Mutating a nanobody against a small actinomycete protein

The target is a bacterial protein, or possibly one domain of it, often found in actinomycetes clustered with signal peptidase or RNase HII. The site spans a helical stretch, a largely hydrophobic loop and an exposed strand with arginines nearby.

Target sequence: MSAEELEKFESEVELALYQEYRAVLPMFKYVVETDRRFYLANEVSILPVVSGSAMHIEVKLKDAWVWDMYRPVRFVESVSVISFKDVNVEELPKKEAIH

Starting binder, a 121-residue nanobody: EVQLLESGGGLVQPGGSLRLSCAASGFTLSDHYGYWVRQAPGKGPEWVSTINGKTGKTYYADSVKGRFTISRDNSKNTLYLQMNSLRAEDTAVYYCAKVVEDEDGNPTDYRGQGTLVTVSS

Here is the predicted structure of the unmutated complex.
């Protein structure tokens, strides 16, 4: 497989992922971004935890979707992950607003 | 034990219909999203449809909207996909699935063997 053929294939996979994202976006209330992953979710819980001199953030999501082109299924019933960096959470507009 | 068992696939002509079933055990469908994913030969997985198990609200990929209907029967803990106006492009193995992530970010993907739908004249 040539470098050009590989680049084209990856672009097609990324386009398909974006199309799925657009289609599923109305299902969710929040965007959640950790240092590792991008999620959509309906329930979000963020808990900073201090242990000695170390700190991490516990992130729990319910009814989620993950931006990951390598997974066979991107809907995730529950997420319970740890982040050692900032976590960004944004609330999406209500359904009557433009998607 | 969480188990999902797909059934109802087969060979059908274009324009035909099939109804797929997904029997769930070890968890309650009404507490969760139910969804169908398909994988055509030589292609990656493609999301097809989702139902909110609590509210019953449904969602469809553009490629199937208006032709496929997702539903569930909570008393039988079973998810369904009614497929109408089938096309050659719908040929795939169809799966229902349940995925959770643990604290390390590792997914556990529960699904069955899938059920094959072949649309051919």

Numbering runs sequentially along each chain, without an antibody scheme. All structures and binding effects here are computed, and none is measured.

In the starting model, the binder's Tyr35, Trp47 and Thr50 cover a nonpolar patch formed by the target's Met27, Val73 and Phe75, while CDR3 pairs its backbone with the target's Glu77, Ser78 and Ser80. Each variant is compared with its parent, the best design up to that point.

T50W probably binds far more loosely than the parent. The binder's Thr50, in CDR2, rests against the target's Met27 and Phe75, and with tryptophan there the complex cannot be placed reliably. The likely reading is that an indole has no room in this spot.

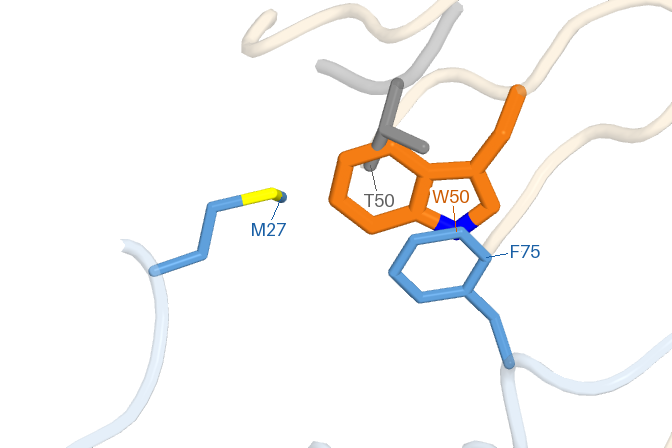
T50W beside target Met27 and Phe75, with the old side chain in gray, the new one in orange and target residues in blue. Dashes in these pictures mark polar contacts in a single prediction; only those that persist from model to model count as bonds in the text.

Introducing K98Y sharply lowers the predicted affinity. Lys98, at the base of CDR3, lies against the target's Glu77 and forms a salt bridge with it. The variant gives no dependable structure, but tyrosine cannot supply that positive charge, which may account for the drop.

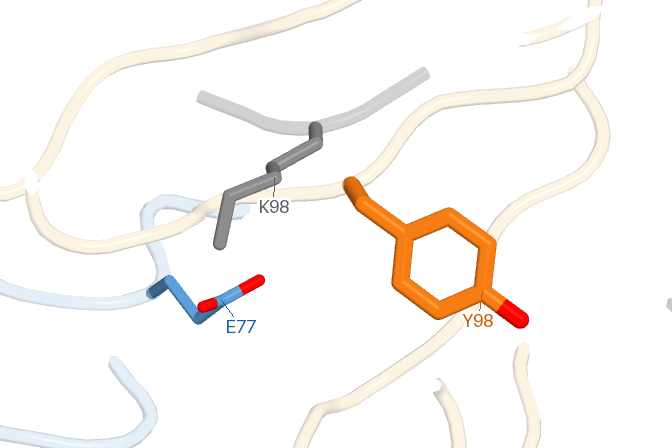
K98Y and target Glu77, with the variant superimposed on the parent's pose.

The model estimates that E101I diminishes binding. In CDR3, Glu101 forms salt bridges with the target's Arg37 and Arg71, hydrogen-bonds to its Tyr39 and pairs with its Ser78 backbone. Isoleucine only touches target Val76, and the backbone bond from binder Val99 to target Glu77 goes too. A hydrocarbon seems poorly matched to this basic, polar corner.

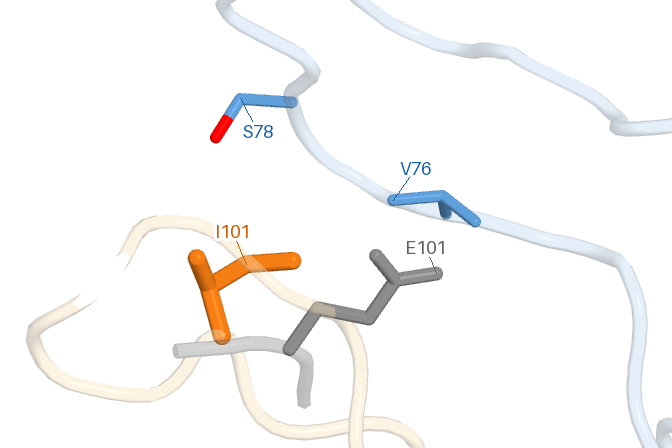
E101I with target Val76 and Ser78, the parent overlaid on the variant's pose.

H32Y yields a binder expected to grip much less firmly. His32 in CDR1 leans on the target's Glu77 and hydrogen-bonds to it. The longer tyrosine may not fit that arrangement, although the variant's placement is too uncertain to tell.

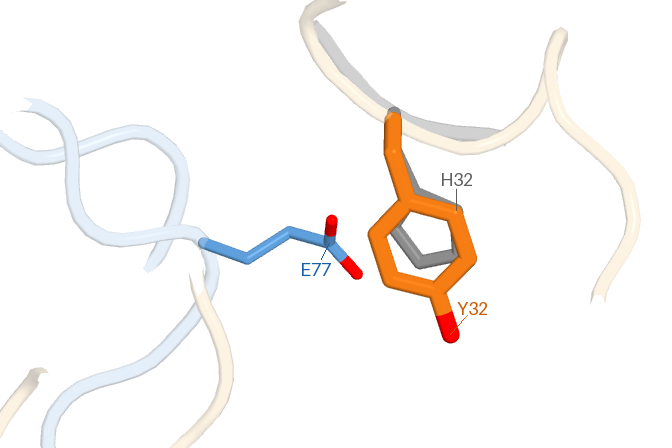
H32Y near target Glu77, with the variant superimposed on the parent's pose.

Y35V/T50P is probably looser than the parent. Binder Tyr35 covers target Val73 and Phe75 and bonds to the Phe75 backbone, next to where binder Thr50 meets target Met27. Valine lacks the reach and the hydroxyl, and proline could disturb the strand it sits in. No trustworthy complex emerges, and the two effects cannot be separated.

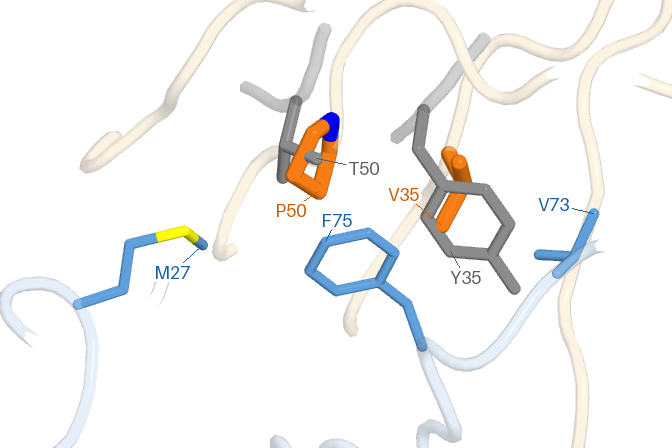
Y35V/T50P with target Met27, Val73 and Phe75.

Putting T50L into the binder lowers its computed affinity. Leucine touches the target's Met27 and Phe75 just as threonine does, so the contacts do not explain the loss. Taken with tryptophan, it suggests that extra bulk is unwelcome here even when the chemistry matches.

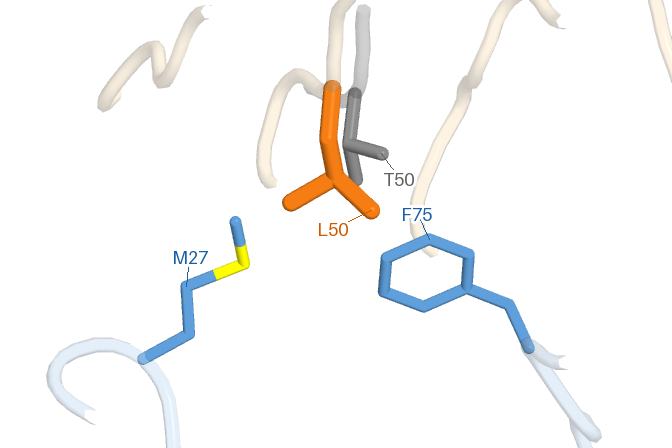
T50L against target Met27 and Phe75.

By the model's estimate, P107Y boosts binding greatly. Pro107 in CDR3 contacts only the target's Arg71. Tyrosine keeps that contact, extends to target Val76 and Arg37, and hydrogen-bonds to the latter. Target Arg71 also trades its salt bridge from binder Glu101 to binder Asp109. An aromatic ring with a polar tip sits well among arginines, which plausibly explains the gain. This variant becomes the parent.

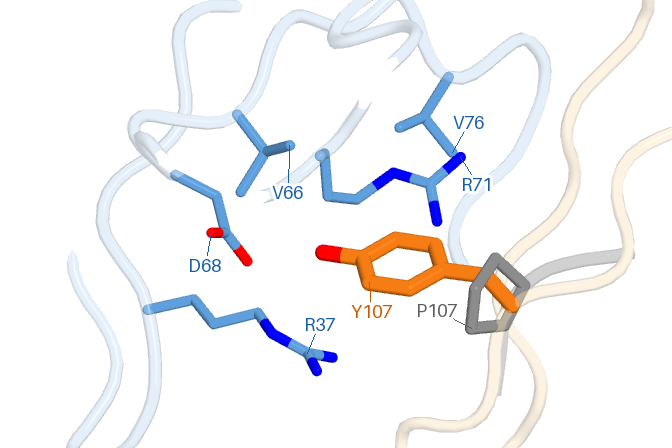
P107Y among target Arg37, Val66, Asp68, Arg71 and Val76.

D31E/Y33L gives a binder predicted to hold on more firmly. In CDR1, residue 31 only grazes the target with either side chain. Leu33 gives up tyrosine's hydrogen bonds to target Asn42 and the Met27 backbone but stays against target Phe28, Asp63 and Phe75. Farther away, binder Glu101 and Asp102 pick up the target's Arg36. Leucine may suit the neighbouring phenylalanines, though neither mutation can be credited alone. Both join P107Y in the new parent.

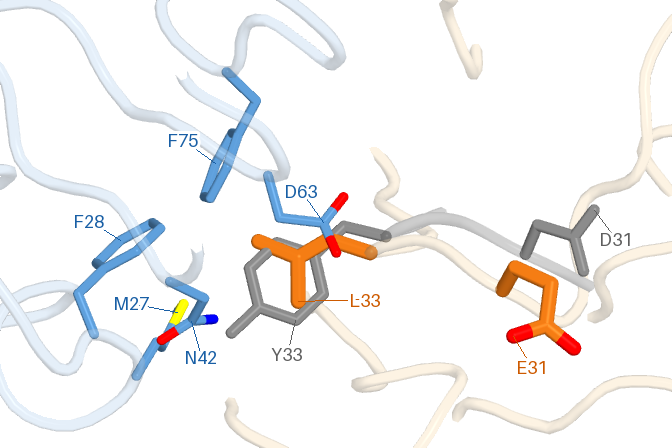
D31E/Y33L with target Met27, Phe28, Asn42, Asp63 and Phe75.

E103Y most likely loosens binding. The parent's Glu103, in CDR3, forms a salt bridge with target Lys60 and a backbone hydrogen bond with target Arg36. Tyrosine stays on target Ile82 and gains backbone pairing with target Ser80, but the Lys60 bridge and several CDR3 links to Arg36 disappear. That appears to be a poor exchange.

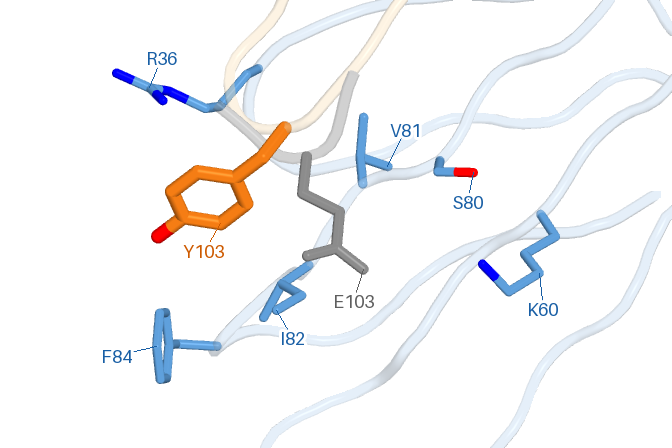
E103Y with target Arg36, Lys60, Ser80 and Ile82.

Introducing L33Y/V100T cuts the modelled affinity severely. The restored Tyr33 regains its bonds to target Met27 and Asn42, but lacks leucine's contact with target Phe75 and backbone bond to target Asp63. Binder residue 100 merely brushes the target either way. This fits a preference for Leu33 without proving it, since the threonine could affect the shape of CDR3.

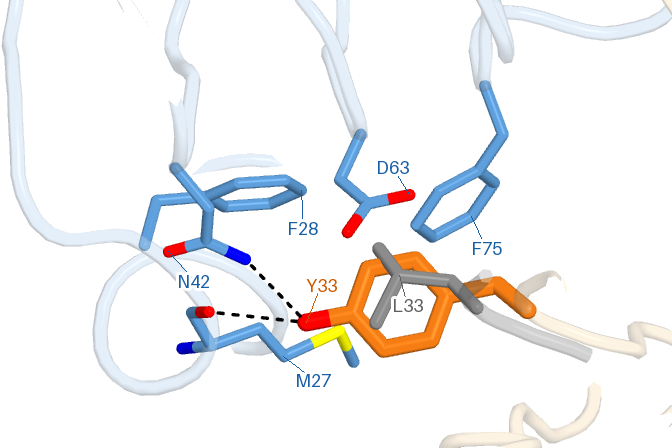
L33Y with target Met27, Phe28, Asn42, Asp63 and Phe75.

The calculation has Y35D/V99T greatly diminishing binding. The binder's Tyr35 and Val99 both press on target Val73, and neither replacement does, although Asp35 still touches target Phe75 and Thr99 target Val76. Binder Tyr95 loses Val73 as well. Polar groups on a greasy loop are presumably costly to desolvate, but either mutation could dominate.

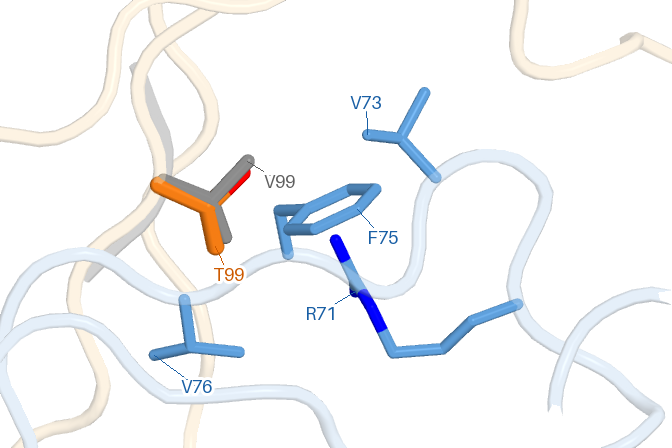
V99T with target Arg71, Val73, Phe75 and Val76.

E101H/D109Y produces a binder with a much weaker predicted grip. In the parent, Glu101 bridges to the target's Arg36 and Arg37, and Asp109 to its Arg71. Those salt bridges vanish, leaving His101 against target Val79 and Tyr109 against target Val73. Stripping acids from opposite an arginine cluster is the likely cause.

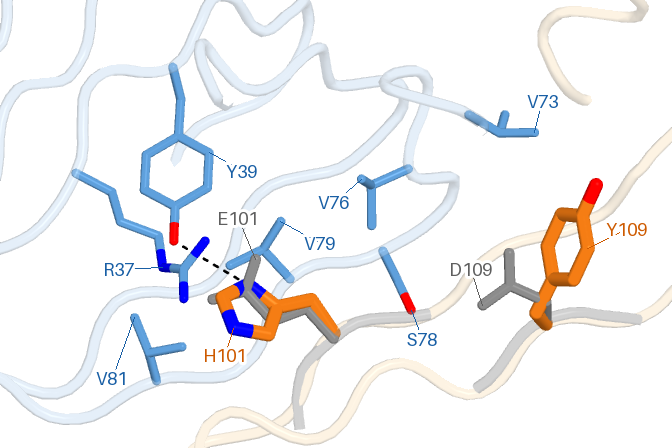
E101H/D109Y with target Arg37, Tyr39, Val73 and Val79.

E101Y is probably far looser than the parent. Tyrosine preserves the backbone pairing with target Ser78 and Ser80, hydrogen-bonds to target Arg37 and lies along target Tyr39, Val79 and Val81. What it cannot reproduce is glutamate's salt bridging. Since isoleucine and histidine also lack the negative charge, the inference is that this position needs charge more than packing.

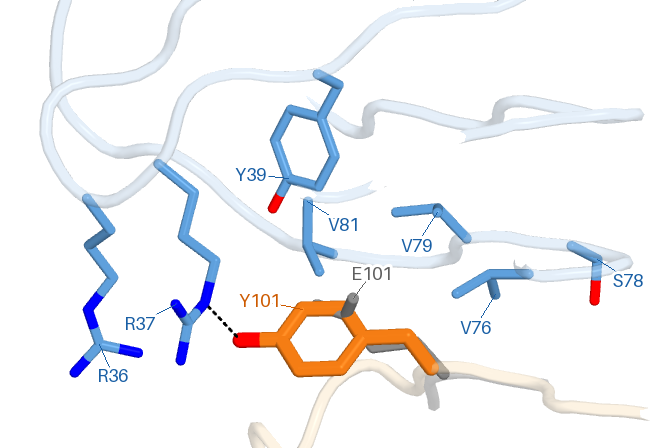
E101Y with target Arg36, Arg37, Tyr39, Ser78, Val79 and Val81.

Introducing A97L leaves the predicted affinity about where it was. Ala97, at the start of CDR3, touches target Val73, whereas leucine makes no consistent target contact. Binder Val37 gains a contact with Val73 as binder Tyr35 loses one, so the packing seems to reshuffle without net benefit. The parent keeps its alanine.

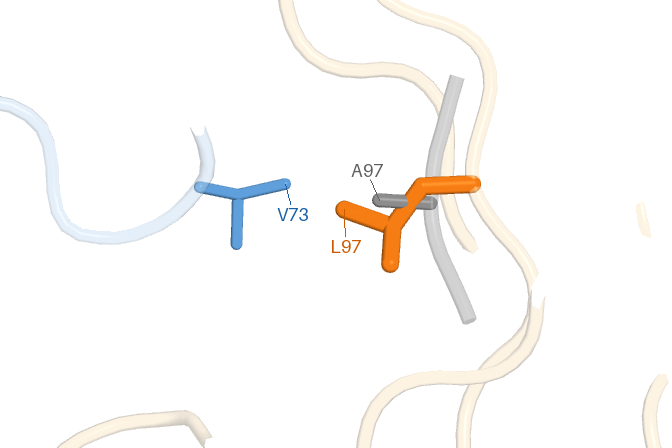
A97L beside target Val73.

The model estimates a large loss of binding for V99D/D109W. Asp99 lacks valine's contact with target Val73 and its backbone bond to target Glu77, and brings a negative charge close to that glutamate. Trp109 swaps the salt bridge with target Arg71 for contact with target Pro72 and Val73. The binder shifts, and its Leu33 comes away from target Phe28 and Asp63. Repulsion and the missing bridge could both contribute.

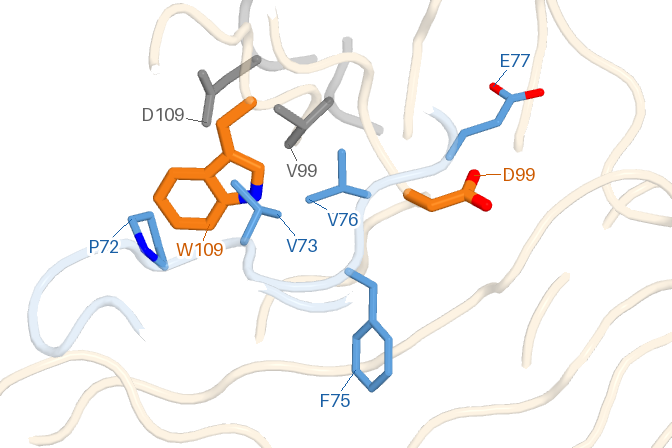
V99D/D109W with target Pro72, Val73, Phe75, Val76 and Glu77, the parent overlaid on the variant's pose.

T50N/V100Y yields a binder computed to hold much less firmly. Asn50 keeps threonine's contact with target Met27 and adds target Phe75, while Tyr100 settles on target Glu77 and Ser78, where valine hardly engaged. However, binder Leu33 loses its bond to target Asp63, and binder Glu101 and Asp102 let go of target Arg36. An amide on a nonpolar patch or a bulky ring in CDR3 could be responsible.

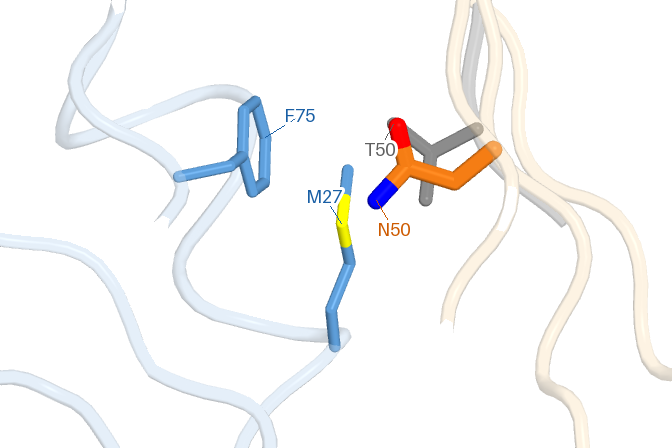
T50N with target Met27 and Phe75.

The best design overall carries D31E/Y33L/P107Y and is predicted to bind far better than the starting nanobody, with a confidently modelled interface.

Final sequence: EVQLLESGGGLVQPGGSLRLSCAASGFTLSEHLGYWVRQAPGKGPEWVSTINGKTGKTYYADSVKGRFTISRDNSKNTLYLQMNSLRAEDTAVYYCAKVVEDEDGNYTDYRGQGTLVTVSS

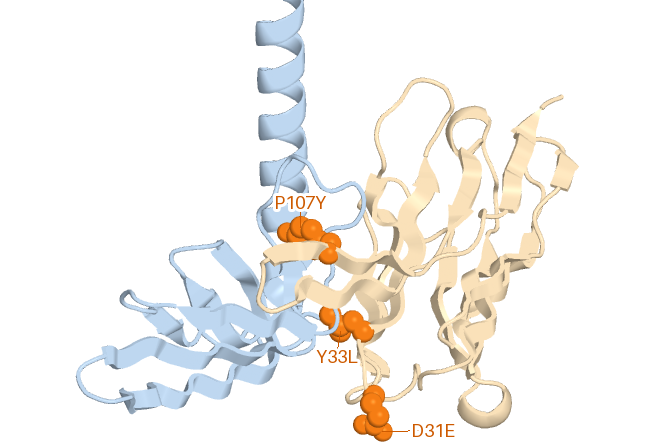
The final complex, with the target in pale blue, the binder in pale orange and the side chains of D31E/Y33L/P107Y as orange spheres.

For this target, the predictions favor a CDR3 that pairs with the exposed strand and answers the surrounding charges. On the binder, that means Glu101 facing target Arg36 and Arg37, Glu103 facing target Lys60, Lys98 and His32 at target Glu77, and probably Asp109 facing target Arg71. The clearest gain comes from tyrosine at binder position 107, which adds packing and hydrogen bonding among the arginines without sacrificing an acid.

Over the target's Met27, Phe28, Val73 and Phe75, the favored binder offers a largely nonpolar surface of Leu33, Tyr35, Trp47 and Val99, with a compact threonine at 50. Trp47 is untested, and the evidence for positions 33, 35 and 99 comes from paired mutations. The predictions argue against bulk at binder position 50, polar or acidic replacements facing the hydrophobic loop, and trading a salt bridge for an aromatic ring, however well that ring appears to pack.